# Arginines over an acidic strand: a nanobody against a YCII-related protein

A protein surface rich in carboxylates poses a particular problem of recognition. Positive charge is the obvious answer, but charged side chains must also find the right partners and fit around whatever else lines the site. Here the target is a YCII-related domain-containing protein from Pseudomonadota, and the binder is a nanobody, a single antibody domain that reaches its target mainly through three loops, CDR1, CDR2 and CDR3.

Every structure and every verdict below comes from computation, not from an experiment; whether any of these designs really binds is unknown.

Target sequence: MSNTPEHAVIVHFNYGSTDLQRLFALEDELEQAISIADAGEFDGNEVATDGSDGYLYMYGPDADKLFAAVEPVLQSSSFMAGATVTKRYGPPEDGIRKSVVKIAP

Starting nanobody: QVQLVESGGGLVQAGGSLRLSCAASGSISRHRRRGWYRQAPGKQRELVAAISFSGRTNYADSVKGRFTLSRDNAKNTVYLQMNSLKPEDTAVYYCNVRSREDYWGQGTQVTVSS

Residues are numbered sequentially along each chain shown, so the nanobody numbers do not follow a standard antibody scheme.

The target's site is built largely on strands. Acidic E41, D43 and E46 lie close to aromatic Y55, Y57 and Y59, with E31 on a nearby helix. In the starting model, the binder meets them with several arginines. In CDR1, R32 pairs with target E46 and hydrogen-bonds to the backbone of D43, while R30 pairs with E27 and D28. In CDR3, R98 pairs with E6, E41 and D43. Binder F53, in CDR2, lies against E31, F42, D43 and G44. Each trial below changes one or two binder residues and is compared with the running best.

## Trial 1: S52R/Y103K

S52, in CDR2, only brushes target E41. Y103, in CDR3, hydrogen-bonds to target E46. The substitutions put a positive charge at both positions.

Predicted binding is unchanged, and the starting design remains the running best. R52 forms a salt bridge with E41, but K103 finds no lasting partner, and the hydrogen bond from binder S99 to target Y57 disappears. The new ion pair may be offset by these losses, though the paired trial cannot separate the two effects.

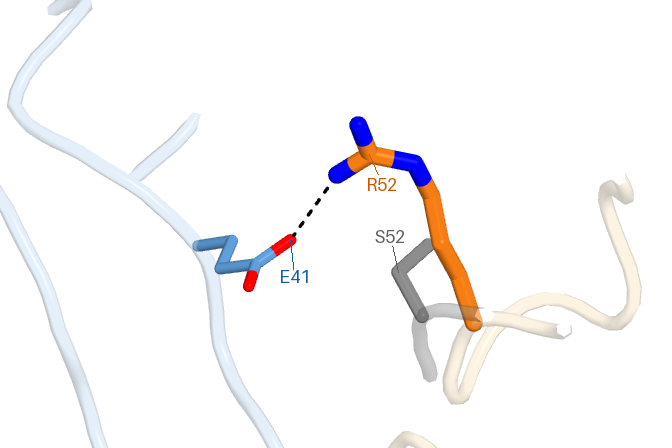
Close-up of S52R, with the old side chain in gray, the new one in orange and the target's E41 in blue. Only one of the repeated predictions is pictured each time, with dashes for its possible hydrogen bonds; the discussion ignores those that don't recur across predictions.

## Trial 2: N58E/S99G

N58, in CDR2, makes slight contact with target M1. S99, in CDR3, hydrogen-bonds to target Y57. One substitution adds a negative charge; the other removes a side chain altogether.

The double variant is a better predicted binder, and both substitutions are carried forward. E58 has no stable target contact, while G99 lies lightly against I10, Y57, Y59 and R88. Glycine may let CDR3 settle more easily beside these bulky residues, but this trial alone cannot say which substitution helps.

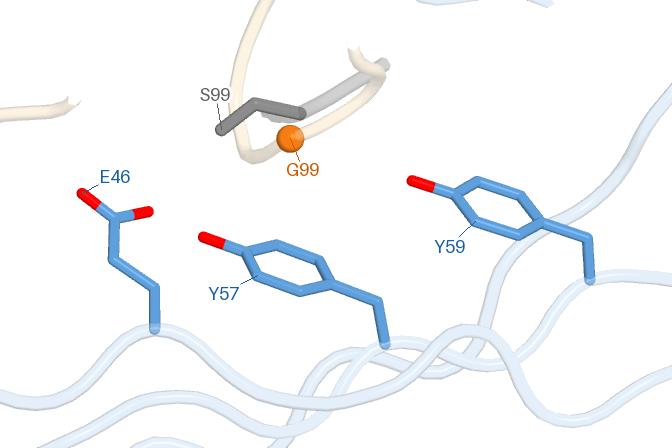
Close-up of S99G, with the target's E46, Y57 and Y59.

## Trial 3: R32H

In the running best, R32 of CDR1 hydrogen-bonds to the backbone of target D43 and N45 and lies against G44, N45 and Y57. Histidine is shorter and usually carries little positive charge at neutral pH.

The substitution is expected to reduce affinity, so R32 stays. H32 keeps the hydrogen bond to the backbone of N45 and its contact with N45 and Y57, but loses the one to D43. A backbone hydrogen bond from binder R100 to Y57 appears without rescuing the prediction. The likely cost is arginine's longer reach and firmer charge.

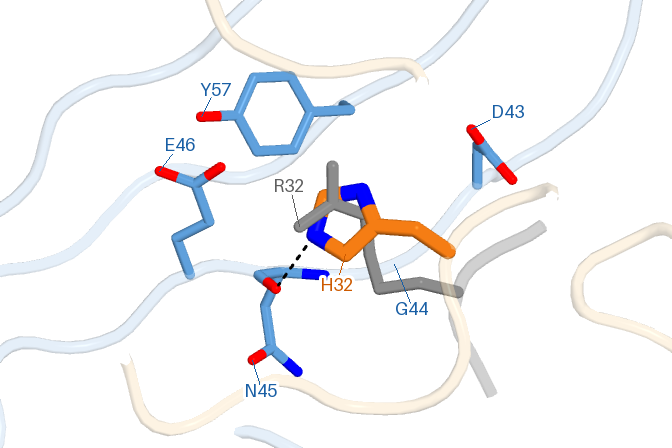
Close-up of R32H, with the target's D43, G44, N45, E46 and Y57.

## Trial 4: G26S/Y103K

G26, at the start of CDR1, lightly touches target T49; Y103 again hydrogen-bonds to E46. Serine adds a small polar group, and lysine exchanges an aromatic ring for a flexible charged chain.

The pair leaves predicted binding unchanged, and neither substitution is adopted. Neither S26 nor K103 holds a stable target contact. The hydrogen bond from Y103 therefore seems to contribute little on its own, unless G26S hides a cost.

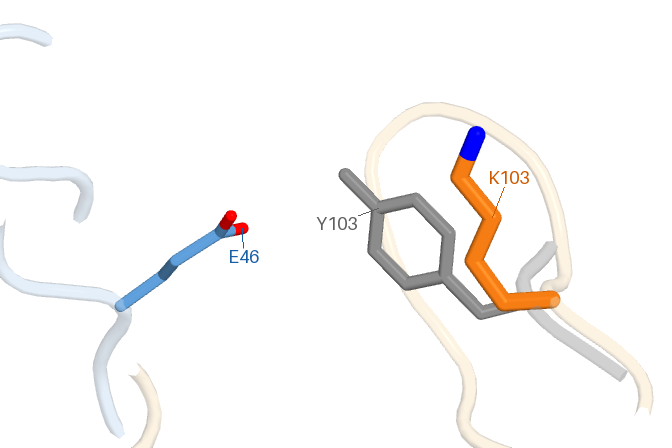
Close-up of Y103K, with the target's E46.

## Trial 5: G99S

This substitution returns serine to position 99 in CDR3 while keeping E58. The glycine it replaces makes only light contact with target I10, Y57, Y59 and R88.

The variant is predicted to bind worse, and G99 is kept. Yet S99 hydrogen-bonds to Y57, and its backbone hydrogen-bonds to Y59, so the visible contacts do not explain the loss. Even a small side chain may be unwelcome here. The comparison also shows that, with E58 present, glycine is predicted to be better than serine.

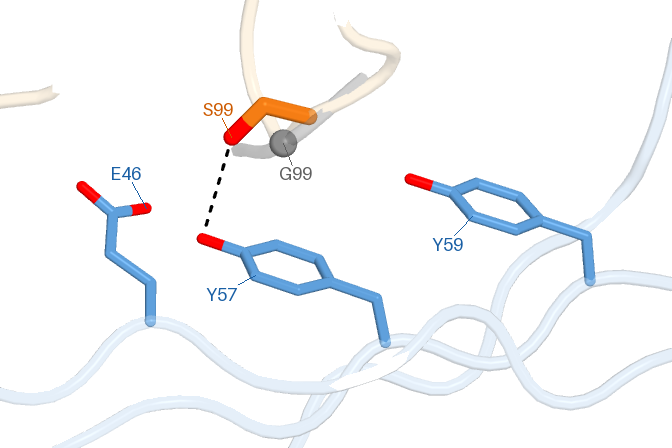
Close-up of G99S, with the target's E46, Y57 and Y59.

## Trial 6: R33K/G99F

R33, in CDR1, makes a hydrogen bond from its backbone to target D43. Lysine preserves its charge. At position 99, phenylalanine places a large ring where glycine lightly touches I10, Y57, Y59 and R88.

The double variant is a poorer predicted binder, and the running best stands. The model does not place it reliably, so its new contacts cannot be read. The bulk of F99 is a plausible cause, but the share due to K33 remains open.

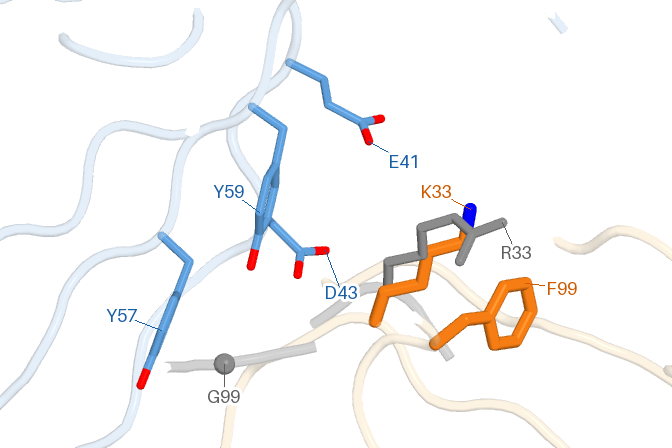
Close-up of R33K and G99F, with the target's E41, D43, Y57 and Y59.

## Trial 7: R30I/F53M

R30, in CDR1, pairs with target E27 and D28 and lies against F24. F53, in CDR2, covers E31, F42, D43 and G44. The substitutions trade a charge for a greasy side chain, and a ring for a flexible one.

Predicted binding is unchanged, so R30 and F53 remain. The binder shifts on the target: I30 now rests against E46, while M53 only grazes D43. Binder S27 gains hydrogen bonds to T49 and I28 meets E46, but R100 loses its contacts with Y55. Gains and losses may roughly cancel.

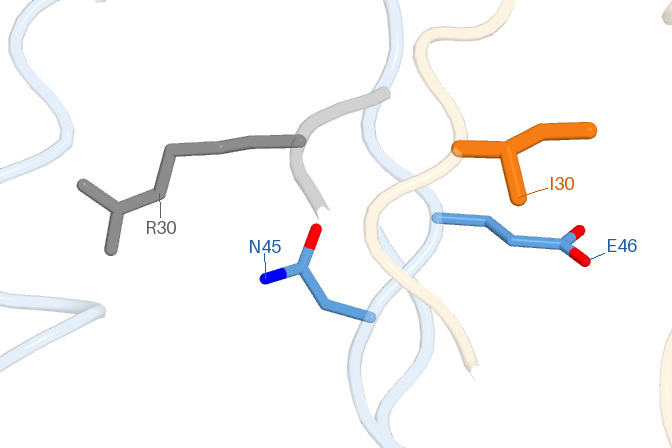
Close-up of R30I, with the old binder laid onto the new pose and the target's N45 and E46.

## Trial 8: R32Y/Y103W

R32 again offers its hydrogen bonds to the backbone of target D43 and N45, along with contacts to G44, N45 and Y57. Y103 hydrogen-bonds to E46. Both positions receive aromatic side chains.

The variant is predicted to bind far worse and is set aside. Its placement is too uncertain to assign new contacts. Losing the positive charge at position 32 probably matters beside this acidic surface, although W103 may also contribute.

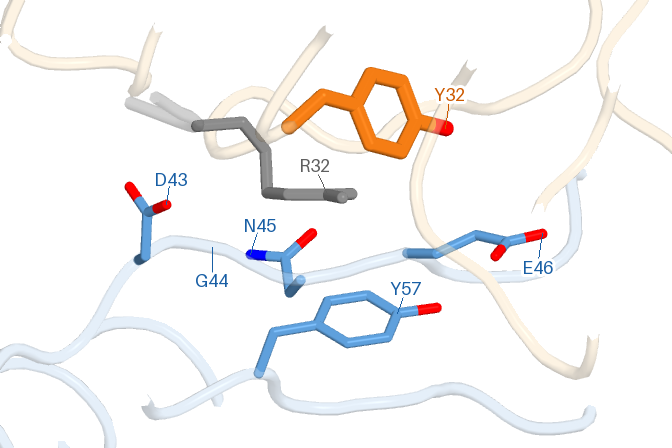
Close-up of R32Y, with the target's D43, G44, N45, E46 and Y57.

## Trial 9: G99L

G99 sits lightly against target I10, Y57, Y59 and R88. Leucine could, in principle, add greasy contact with the tyrosines.

Instead, a large drop in affinity is expected, and glycine stays. The model gives no dependable arrangement for L99. Its branched side chain is probably too bulky for this part of CDR3.

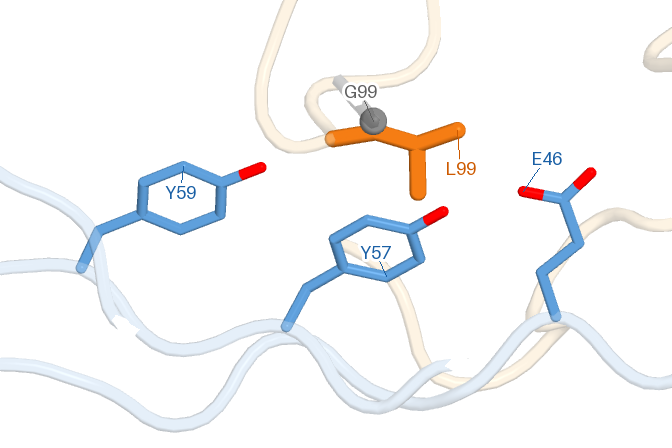
Close-up of G99L, with the variant laid onto the earlier design's pose and the target's E46, Y57 and Y59.

## Trial 10: R33Q

The backbone of R33 hydrogen-bonds to target D43. Glutamine keeps a polar side chain but removes the charge.

This single substitution makes a far poorer predicted binder, and R33 is retained. No new contact can be assigned with assurance. Because glutamine has a backbone too, the recorded hydrogen bond does not by itself explain the loss; the missing positive charge near D43 may.

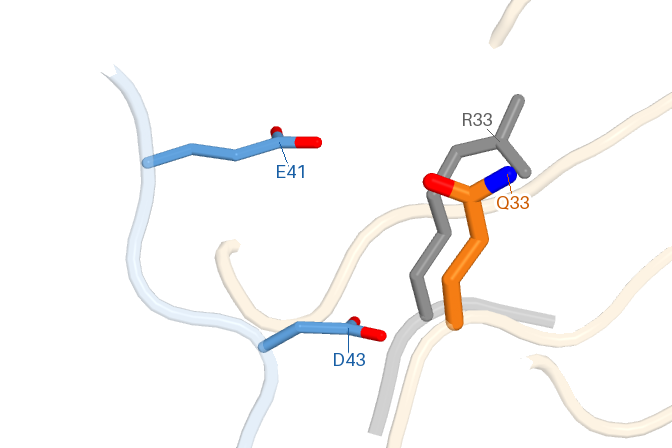
Close-up of R33Q, with the target's E41 and D43.

## Trial 11: R30E/R98F

R30 forms salt bridges with target E27 and D28. R98, in CDR3, pairs with E6 and lies against Y59. One substitution reverses a charge, while the other replaces a charge with an aromatic ring.

Predicted binding is greatly reduced, and both arginines stay. The new side chains have no trustworthy placement. E30 would probably be repelled by its acidic neighbors, and F98 cannot form a salt bridge, but the two costs cannot be apportioned here.

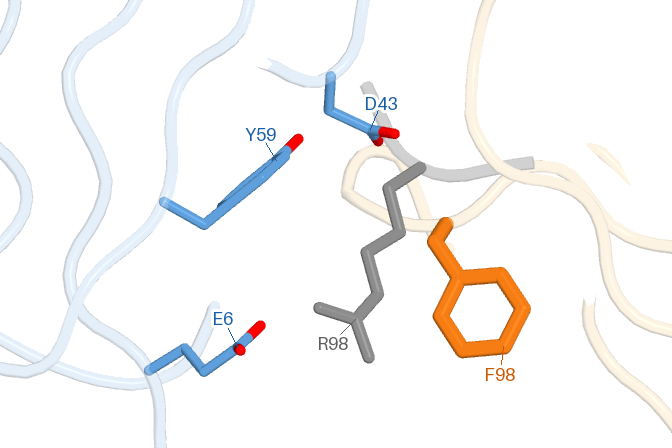
Close-up of R98F, with the target's E6, D43 and Y59.

## Trial 12: G99N

At position 99, asparagine would add a compact polar side chain near target Y57 and Y59, where glycine makes only light contact.

The variant is predicted to bind far worse, leaving the running best as it was. Its contacts cannot be assigned reliably. Polarity does not rescue the position, which suggests that the added side chain itself is the difficulty.

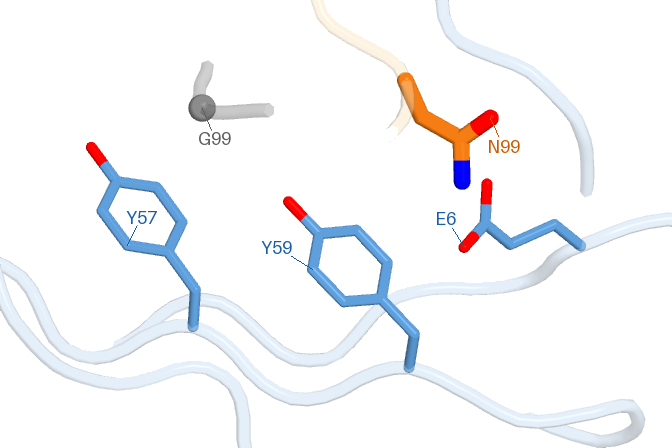
Close-up of G99N, with the variant laid onto the earlier design's pose and the target's E6, Y57 and Y59.

## Trial 13: S54P

S54, in CDR2, barely meets target E31. Proline would replace a small polar residue with a rigid ring.

The substitution is expected to reduce affinity, and S54 remains. P54 has no stable target contact, and the hydrogen bond from Y103 to E46 is lost. That bond is also absent in the Y103K trials, where predicted binding holds steady, so its loss is a weak explanation. Proline's rigidity may instead disturb the loop.

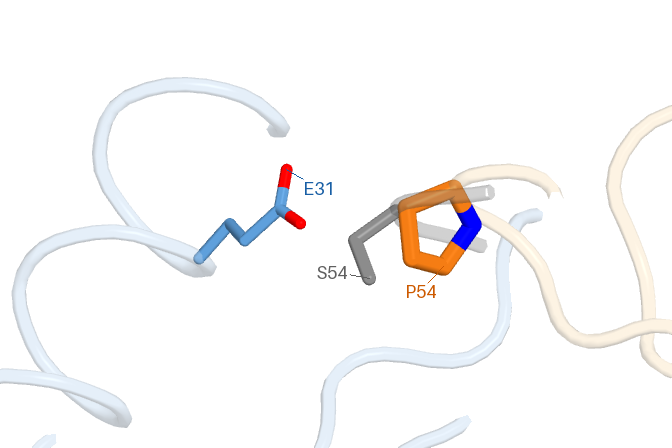
Close-up of S54P, with the target's E31.

## Trial 14: I28T

I28, in CDR1, lightly touches target N45 in the running best. Threonine is similarly branched, but smaller and more polar.

The substitution is predicted to bind far better and joins N58E and S99G in the running best. T28 lightly touches N45 and E46, and neighboring S29 now lies against G44. R30, however, loses its salt bridges with E27 and D28. Threonine's polarity may suit this site better, but the modest contacts do not account for so large a gain.

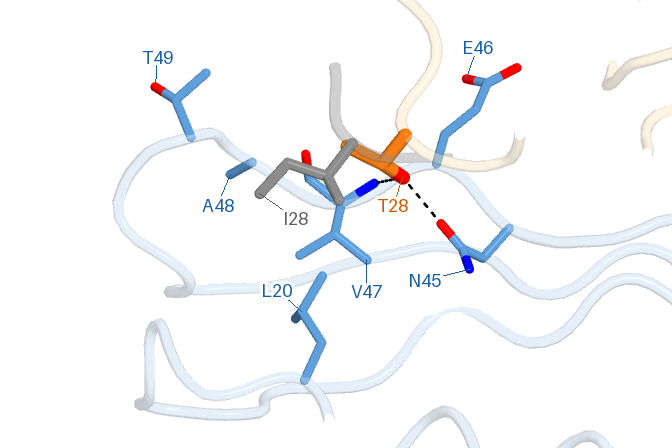
Close-up of I28T, with the target's L20, N45, E46, V47, A48 and T49.

## Trial 15: R32L/D102E

R32 now pairs with target E46, hydrogen-bonds to the backbone of D43 and lies against D43, G44 and Y57. D102, in CDR3, grazes P92. Leucine removes the charge at position 32; glutamate lengthens the acid at position 102.

The pair is a far poorer predicted binder, and neither substitution is kept. The new contacts are unresolved. L32 cannot replace arginine's ion pair, a likely source of the loss, though D102E is not tested separately.

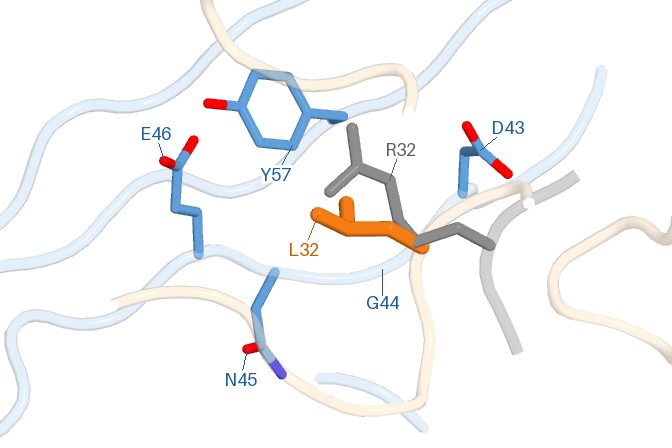
Close-up of R32L, with the target's D43, G44, N45, E46 and Y57.

## Trial 16: R33Y

The backbone of R33 still hydrogen-bonds to target D43. Tyrosine brings an aromatic ring and a hydroxyl group, but no positive charge.

A large loss of affinity is predicted, so arginine stays. The model does not settle on contacts for Y33. As with glutamine, the absence of positive charge is a reasonable explanation.

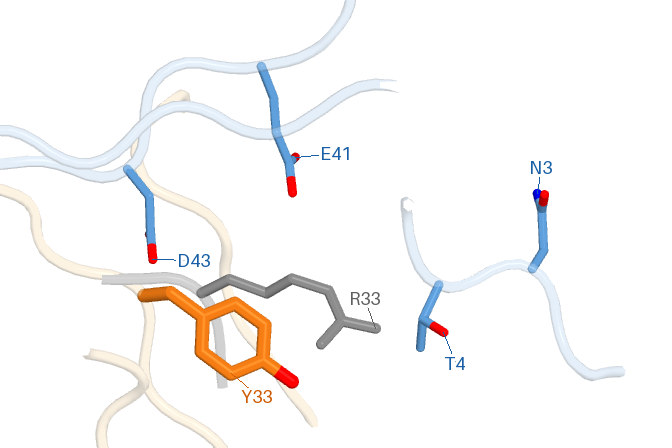
Close-up of R33Y, with the target's N3, T4, E41 and D43.

## Trial 17: R98A

R98 forms salt bridges with target E41 and D43 and lies against Y59. Alanine removes nearly all of that side chain without changing another residue.

Predicted binding falls sharply, and R98 is retained. No reliable new arrangement emerges. Alanine can neither form the ion pairs nor cover Y59 as arginine does, which probably explains the result.

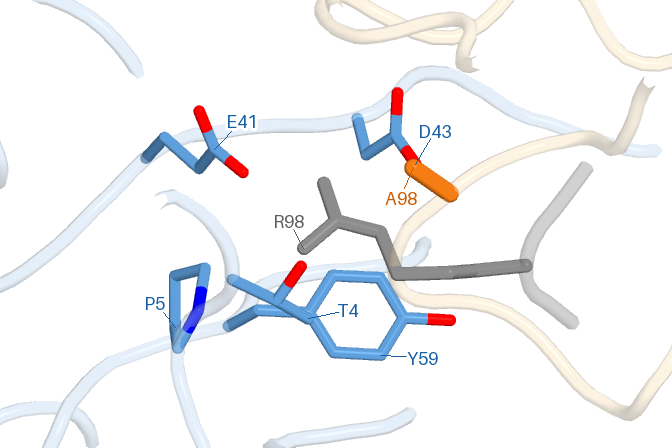
Close-up of R98A, with the variant laid onto the earlier design's pose and the target's T4, P5, E41, D43 and Y59.

## Trial 18: R32W/R98V

R32 pairs with target E46 and hydrogen-bonds to the backbone of D43; R98 pairs with E41 and D43 and lies against Y59. Tryptophan and valine replace both charges with largely nonpolar surface.

The double variant is expected to bind far worse, and the running best is unchanged. Its contacts remain uncertain. Losing two positive charges opposite acids is the probable problem, although the trial does not divide the cost between them.

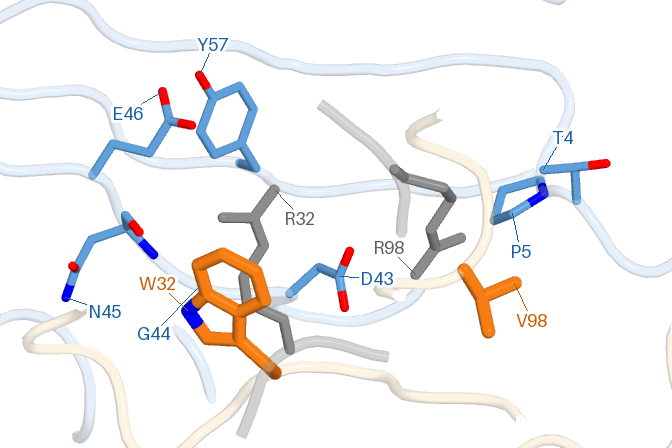
Close-up of R32W and R98V, with the target's T4, P5, D43, G44, N45, E46 and Y57.

## Trial 19: Y59G

Binder Y59, in CDR2, has no stable contact with the target. Glycine removes its aromatic side chain and makes the backbone more flexible.

Even so, the variant is predicted to bind worse, and Y59 stays. G59 also makes no lasting contact, but S29 no longer lies against target G44, and R32 loses its packing against D43. The tyrosine may help to support the binder's own loops from behind the interface.

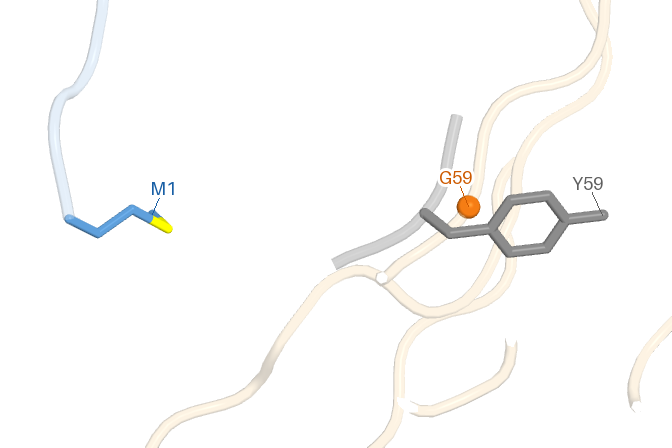
Close-up of Y59G, with the target's M1.

## The final design

The overall best carries N58E, S99G and I28T, and is predicted to bind far better than the starting design.

Final nanobody: QVQLVESGGGLVQAGGSLRLSCAASGSTSRHRRRGWYRQAPGKQRELVAAISFSGRTEYADSVKGRFTLSRDNAKNTVYLQMNSLKPEDTAVYYCNVRGREDYWGQGTQVTVSS

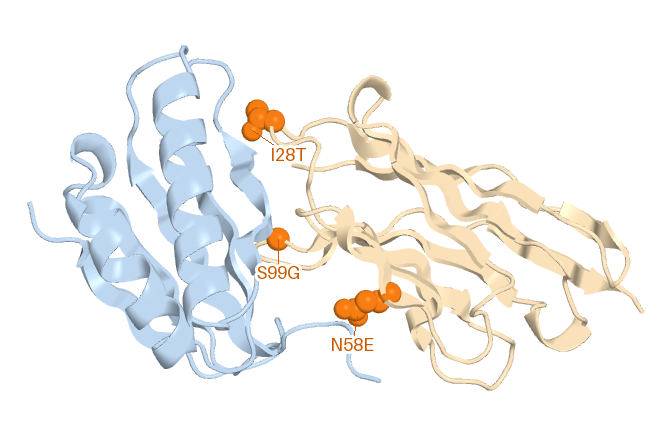
The whole final complex, with the target in pale blue, the binder in pale orange and the side chains that differ from the start as orange spheres.

## What this target wants from a binder

The predictions favor positive charge at specific positions. In the final model, binder R32 pairs with target E46, and R98 pairs with E41 and D43 while covering Y59. Alanine alone at position 98 is sharply unfavorable. At position 32, histidine alone is worse, and tyrosine, leucine and tryptophan fail in combination with other substitutions. Position 33 also favors arginine over glutamine or tyrosine; lysine is tested only alongside G99F, so its own effect is unknown.

Position 99 favors glycine. Serine, asparagine and leucine each lower predicted binding, and phenylalanine does so alongside R33K. A new hydrogen bond is no guarantee of improvement. At position 28, threonine is strongly favored over isoleucine, though its contacts do not fully explain why.

Other positions seem more forgiving. Y103 hydrogen-bonds to E46, yet lysine is tolerated there in two paired trials. F53 covers E31, F42, D43 and G44, but changing it to methionine together with R30I leaves the prediction level. R56 and R100 also form salt bridges, with E41 and E46 respectively, but neither is tested by substitution.

The predictions advise against removing the arginines at 32, 33 and 98, adding a side chain at 99, placing proline at 54 or stripping the ring from Y59. An acid at position 30 is suspect, though tested only with R98F. The separate value of E58 remains unresolved.